# Side-chain substitutions in a minibinder against a DUF4351 domain protein

The target was a DUF4351 domain-containing protein from Actinomycetes, possibly represented here by a single domain. Its binding site comprised a largely helical surface, where nonpolar side chains lay among arginines and aspartates, and the neighbouring N-terminal segment.

Target sequence: MTVDLSFFRSETSQRLRAEGRVEGRVQTLIDAILRSLRARGIEVSQEARQRIESCRELDTLDAWFDRSLTASSITEIFDKEG

Starting design, a 94-residue helical minibinder: SEKEKLKKRFREILDRLFEEMKKARELKAKDEEKRELLLLVLEYLLDVIENREEVGKDFVKEQIDKIKKAFKEMPEFKDENYEKFLDEMKKRLN

Co-folded model of the target and the binder:
């Protein structure tokens, strides 16, 4: 990435600057989900937090992130899997 | 003052983010690169909100409005969920 990220938070910026690394993107999405839910006043149990923090799949985290911006509860984020 | 120094720092960060978004647009950046820039915009917004006691609610509202204007000017970065999130954050500041 040609973007100069020196102005941004060091840990997050370094993970995003590590181009193509799945782990950096995974951690960025986990942080974004949890921080957006906190800003929206959505309660996140320790179990739900651990489920989000342990997820390593980008497609899943990406879907959870999109829902975290608008969902009214944590259960709305976690798709019912049957 | 420390308040004004923090506001100046935030303004500089957002200006830099907008410069990188314009550069990504000119270079026809891939969707992945645009998504990374959007995540940085979200991180910026959350940082400002988390510092709302220091910088003041009016300052936070101003940053939200700037981000919304940037999405109108660069619609390839516009996202319906982000727009709803921005509107909610602005309402919560009232």
């Amino acid at each position: 990435m040609t973007v100069d990220l020196s102005f941004f938070r060091s840990e997050t910026s370094q993970r995003l600057r590590a181009e193509g690394r799945v782990e950096g993107r995974v951690q960025t999405l986990i942080d974004a989900i949890l921080r957006s839910l906190r800003a929206r006043g959505i309660e996140v149990s320790q179990e739900a937090r651990q489920r989000i923090e342990s997820c390593r799949e980008l497609d899943t985290l990406d879907a959870w992130f999109d829902r975290s911006l608008t969902a009214s509860s944590i259960t709305e984020i976690f798709d019912k899997e049957g | 003052s420390e308040k004004e120094k923090l506001k100046k720092r935030f303004r500089e960060i957002l200006d830099r983010l907008f410069e990188e978004m314009k550069k990504a647009r000119e270079l026809k950046a891939k969707d992945e690169e645009k998504r990374e820039l959007l995540l940085l915009v979200l991180e910026y917004l959350l940082d400002v909100i988390e510092n709302r006691e220091e910088v003041g609610k009016d300052f936070v509202k101003e940053q939200i409005d700037k981000i919304k204007k940037a999405f109108k000017e660069m619609p390839e970065f516009k996202d319906e969920n982000y727009e709803k999130f921005l509107d909610e954050m602005k309402k919560r500041l009232n």

All structures and outcomes below were computed, and no affinity was measured. Each trial made substitutions in the best design so far, initially the starting design, and was compared with it.

## Trial 1. N81E

N81, in binder helix 4, rested against target L69 and T70. With glutamate there, predicted affinity was lower, and the substitution was dropped. E81 kept both contacts, but the binder shifted and its Y82 left target F65 and L69. A negative charge may be unwelcome so near target D66.

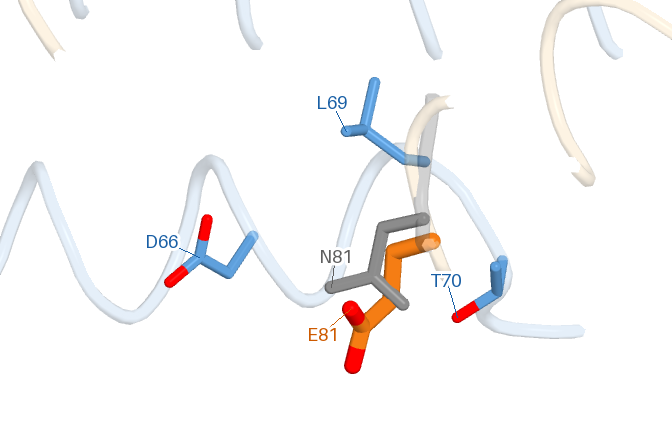
N81E beside target D66, L69 and T70, with the old side chain gray, the new one orange and target residues blue. Throughout, dashed lines are the polar contacts of just the one model drawn; the text goes by what most predictions agree on, which may be fewer bonds.

## Trial 2. L42E

L42, in binder helix 2, lay against target F65. The glutamate variant came out far behind in the prediction and was discarded. It yielded no reliable binding arrangement, plausibly because a carboxylate pays heavily for shedding water against an aromatic ring.

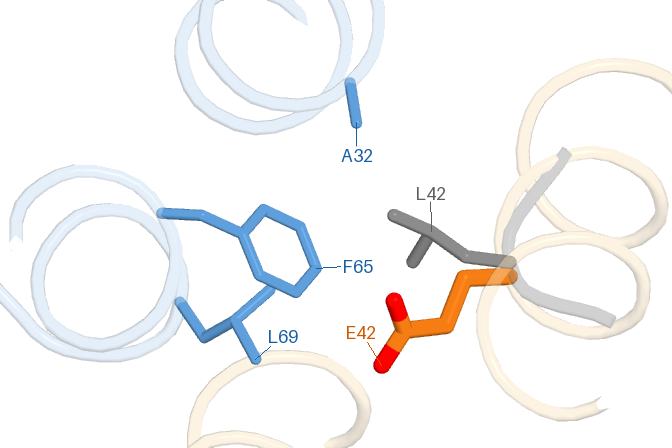
L42E laid onto the earlier pose, with target A32, F65 and L69.

## Trial 3. I13L

In binder helix 1, I13 contacted target F7. Leucine was predicted to be harmless but offered no advantage, so isoleucine stayed. L13 only grazed target F8 and R9, while binder L40 and L42 reached target S13 and L69, respectively. These small changes may have offset one another.

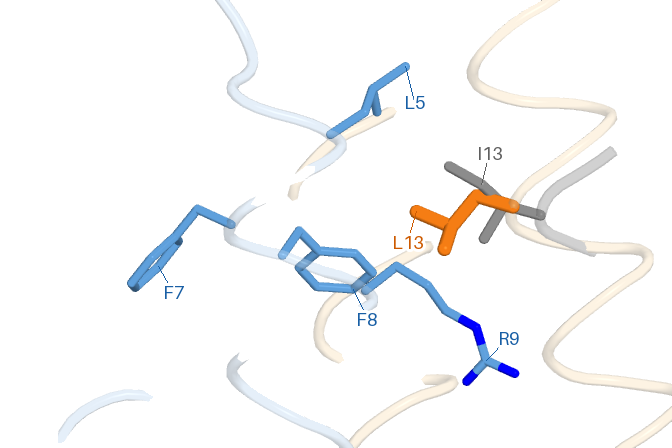
I13L with target L5, F7, F8 and R9.

## Trial 4. E43K and M89Q

E43, in binder helix 2, formed a salt bridge with target R9 and a hydrogen bond with target T12. M89, in helix 4, lay against target A39 and R40. The modelled interface improved, and this double variant became the best design so far.

K43 merely brushed target T28 and R35. Q89 stayed against target A39 and hydrogen-bonded to its backbone, and binder L42 gained target L69. An amide may suit this spot by satisfying an exposed backbone group, although neither substitution was tested alone. The salt bridge to target R9 was evidently dispensable in this combination.

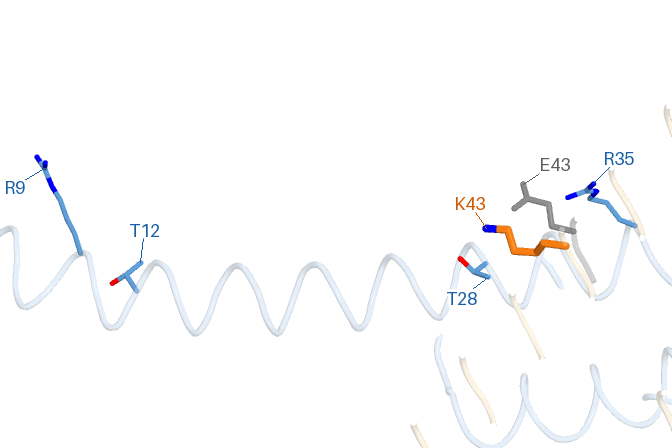
E43K with target R9, T12, T28 and R35.

## Trial 5. L42K

Binder L42 now touched both F65 and L69 of the target. Lysine was predicted to be very harmful and was not kept. K42 reached only F65, the binder moved, and binder R35 lost its salt bridges to target D62 and D66. As with glutamate, the likely problem was a charge on a nonpolar patch.

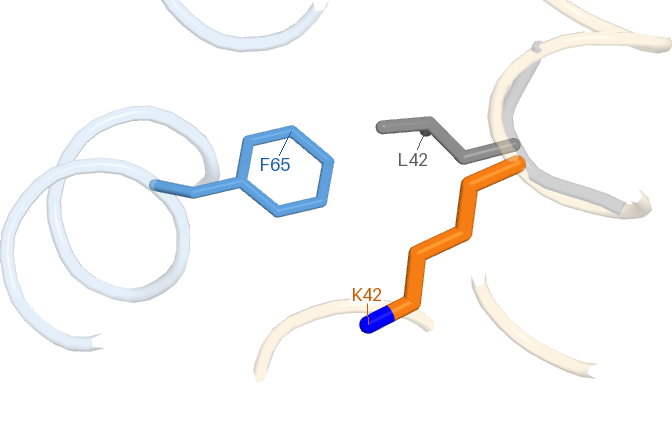
L42K beside target F65, with the old binder laid onto the new pose.

## Trial 6. D47Q and Q89T

D47, in binder helix 2, formed a salt bridge with target R35, while binder Q89 bonded to the backbone of target A39. Predicted affinity was much lower, and both substitutions were rejected. In a shifted pose, Q47 touched target F7 and R35 without the charge pairing, and the shorter T89 made no lasting contact. Either lost polar link could have contributed.

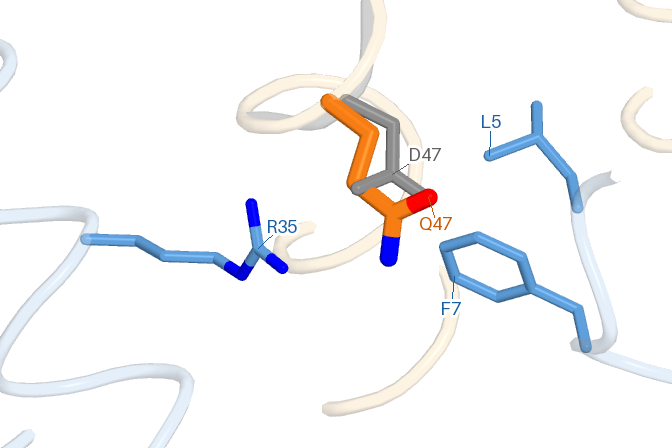
D47Q with target L5, F7 and R35, the old binder laid onto the new pose.

## Trial 7. R35N and F85W

R35, in binder helix 2, paired with target D62 and D66. F85, in helix 4, sat against target S36, R40 and L69. The pair came out far behind in the prediction and was abandoned. No dependable complex emerged. Asparagine cannot form salt bridges and tryptophan may have been too bulky, but their effects could not be separated.

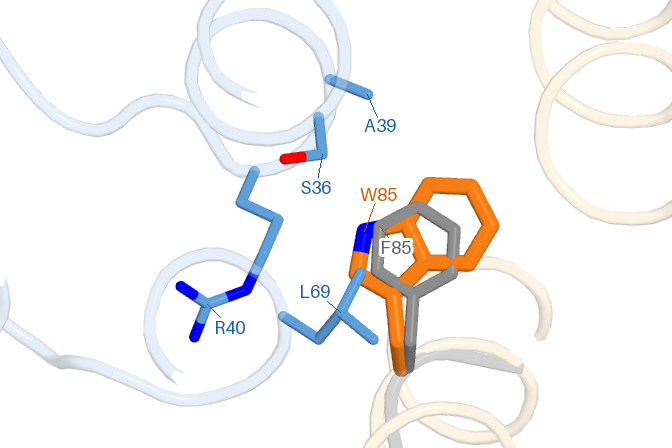
F85W laid onto the earlier pose, with target S36, A39, R40 and L69.

## Trial 8. E36Y and N81L

E36, in binder helix 2, made a salt bridge with target R25, and binder N81 touched target L69 and T70. Together the substitutions were predicted to be very harmful, so neither was retained. The binder could not be placed with confidence. Removing the charge opposite R25 was one possible cause, though leucine at 81 may also have mattered.

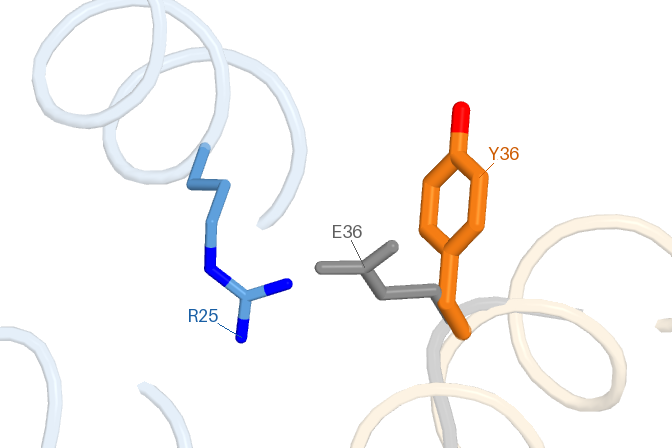
E36Y laid onto the earlier pose, beside target R25.

## Trial 9. K34L and G56T

Neither K34, in binder helix 2, nor G56, in a binder loop, touched the target consistently. The modelled interface deteriorated sharply, leaving no trustworthy pose, and the variant was discarded. Contacts did not explain this. Glycine permits backbone angles that threonine resists, and leucine may have left a nonpolar group exposed, so the binder's own fold might have suffered.

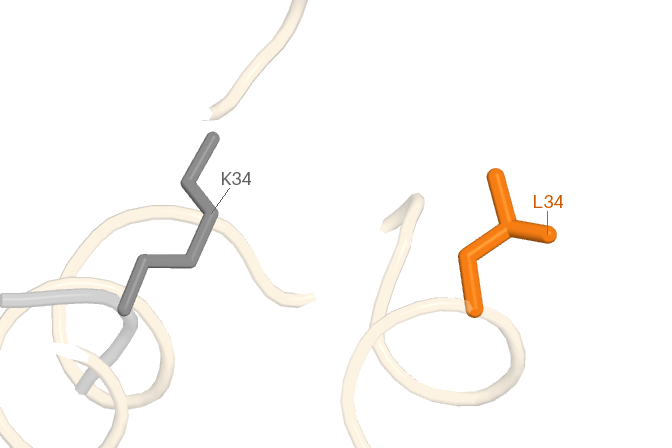
K34L laid onto the earlier pose, with no target residue close enough to draw.

## Trial 10. F85M

Binder F85 lay against target S36, R40 and L69. Methionine gave lower predicted affinity, and phenylalanine remained. M85 touched the same residues, but binder R92 lost its hydrogen bond to the backbone of target R40. A flexible chain probably filled this space less well than a flat, rigid ring.

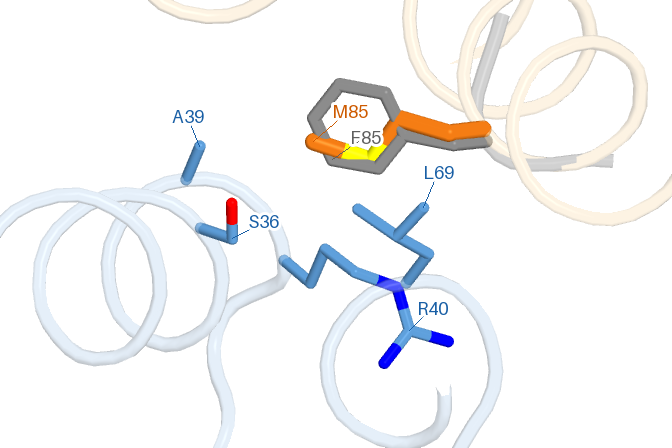
M85 in place of F85 (F85M), among target S36, A39, R40 and L69.

## Trial 11. N81A

Binder N81 contacted target L69 and T70. Alanine left predicted affinity essentially unchanged and was not adopted. A81 retained only L69, while binder helix 1 picked up target M1, V3 and L5. The asparagine amide appeared to contribute little, unless those distant contacts compensated for its loss.

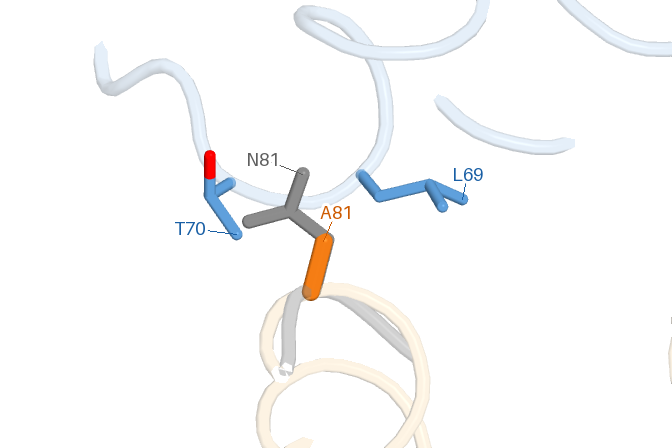
N81A with target L69 and T70, the old binder laid onto the new pose.

## Trial 12. E36D and E88R

Both binder glutamates formed salt bridges, E36 with target R25 and E88, in helix 4, with target R40. Predicted affinity was far lower, and the pair was dropped. D36 preserved its bridge, whereas R88 set a positive charge beside target R40, and the binder shifted. Repulsion was the likelier cause, although the shortening at position 36 was not tested separately.

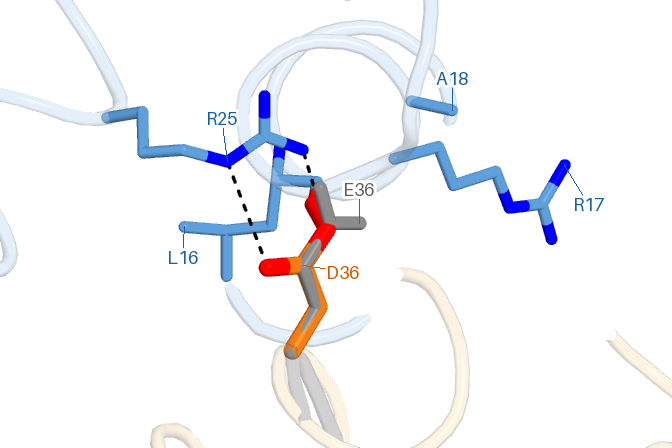
E36D with target L16, R17, A18 and R25, the old binder laid onto the new pose.

## Trial 13. Y82I

Y82, in binder helix 4, contacted target F65 and L69. The isoleucine variant came out about level in the prediction, and tyrosine was kept. I82 made only a glancing contact with L69, which suggested that the ring at 82 added little to a patch also covered by binder L39 and L42.

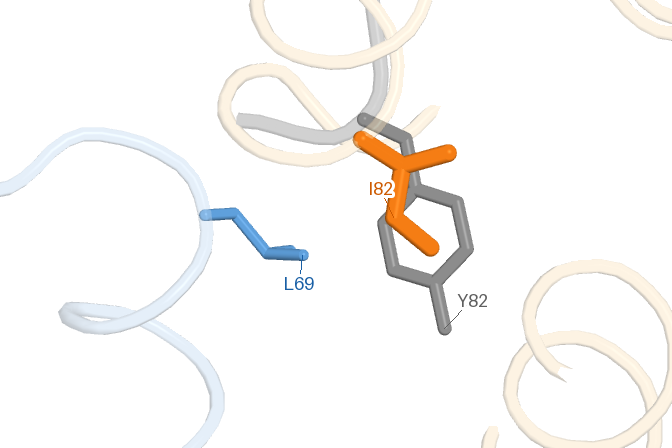
Y82I beside target L69, with the old binder laid onto the new pose.

## Trial 14. F85Y

This substitution added a hydroxyl to binder F85, the ring against target S36, R40 and L69. The modelled interface deteriorated greatly, and the change was rejected. Y85 kept those contacts and even hydrogen-bonded to the backbone of S36, so lost contacts were not the explanation. The new bond may not have repaid the cost of burying a polar group in a snug space.

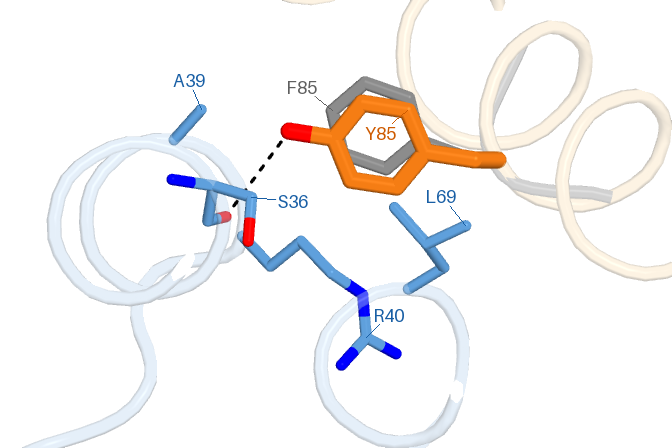
F85Y with target S36, A39, R40 and L69, the old binder laid onto the new pose.

## Trial 15. L42R and K43H

Binder L42 covered target F65 and L69, while its neighbour K43 lightly touched target T28 and R35. The combination came out far behind in the prediction and was not carried forward. H43 contacted target D31 and A32 and hydrogen-bonded to target R35 and the T28 backbone. However, R42 lost target L69, and binder L39 lost target F65. Given the earlier charged replacements at 42, arginine was the stronger suspect, and histidine's own effect remained unknown.

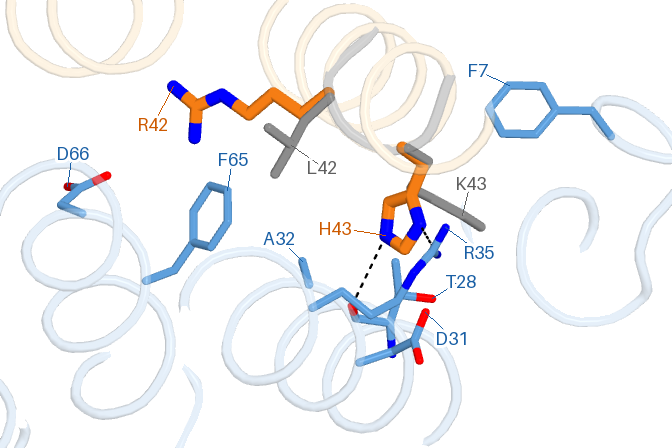
L42R and K43H near target T28, D31, A32, R35 and F65, the old binder laid onto the new pose.

## Trial 16. N81E

Glutamate again replaced binder N81, which lay against target L69 and T70, this time alongside K43 and Q89. Predicted affinity was much lower, and asparagine stayed. E81 held both contacts, but the binder again moved. Since alanine was tolerated, the added charge or length seemed more responsible than the missing amide.

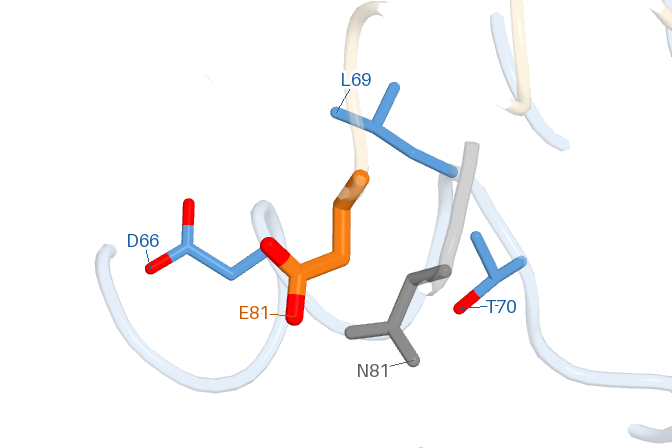
N81E with target D66, L69 and T70.

## Trial 17. L38K

L38, in binder helix 2, had no persistent contact with the target. Lysine was predicted to be helpful, and the variant became the best design so far. K38 made no stable contact either, but in helix 1, binder R9 and F10 reached target M1 and binder I13 reached target V3. The benefit was presumably indirect, perhaps from altered surface charge or helix positioning. The new contacts were an incomplete explanation, since similar ones had accompanied N81A without benefit.

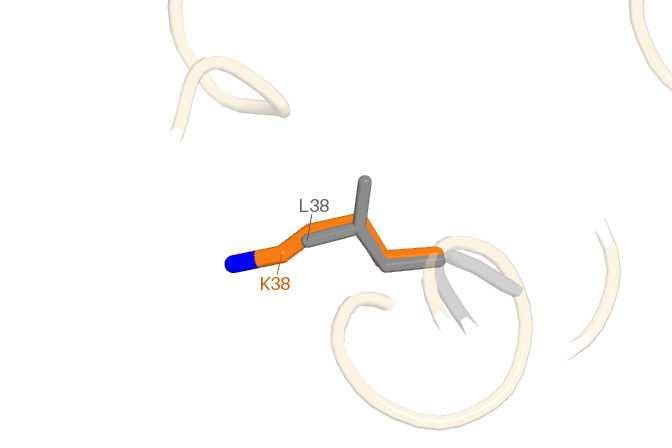
L38K, with the old binder laid onto the new pose and no target residue close enough to draw.

## Trial 18. L39K

L39, in binder helix 2, lay against target T28 and F65. With lysine the modelled interface deteriorated, so leucine was retained. K39 kept F65 and formed a salt bridge with target D62, but it left T28, and binder F10 and I13 lost contacts with the target's N-terminus. The ion pair apparently did not make up for the lost packing.

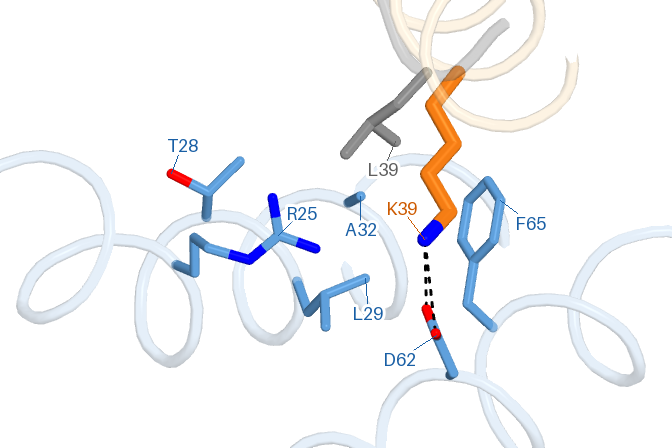
L39K among target R25, T28, L29, A32, D62 and F65.

## The resulting design

The best design overall came from trial 17 and carried L38K, E43K and M89Q. It came out far ahead of the starting design in the prediction, and its interface was modelled with confidence.

Final sequence: SEKEKLKKRFREILDRLFEEMKKARELKAKDEEKRELKLLVLKYLLDVIENREEVGKDFVKEQIDKIKKAFKEMPEFKDENYEKFLDEQKKRLN

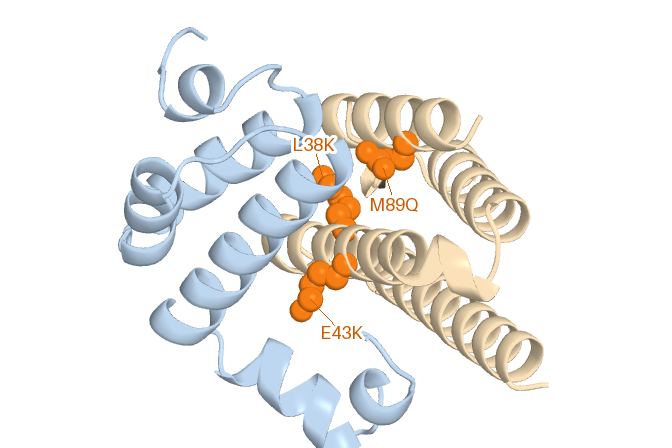
The final complex, with the target pale blue, the binder pale orange and side chains that differ from the start as orange spheres.

## What the predictions favored

At the centre of the site, the predictions favored nonpolar cover for target F65 and L69, supplied by binder leucines 39 and 42. Every variant with a charge at either position did worse, even when it gained a salt bridge. Binder position 85, against target S36, R40 and L69, did best with phenylalanine, ahead of methionine and far ahead of tyrosine.

Around this core, the predictions favored complementary charges: binder R35 opposite target D62, binder D47 and E50 opposite target R35, and binder E88 opposite target R40. Binder Q89 and R92 added hydrogen bonds to the backbone of target A39 and R40. This evidence was less direct, because these positions were changed only in pairs or not at all.

Binder helix 1 lay along the target's N-terminal segment, where position 13 accepted either isoleucine or leucine. Position 82 tolerated isoleucine, and position 81 suited a small neutral residue. Off the interface, lysine was preferred to leucine at 38. The predictions argued chiefly against charges on the nonpolar patch, a hydroxyl on the ring at 85, glutamate at 81 and, more tentatively, a positive charge facing target R40.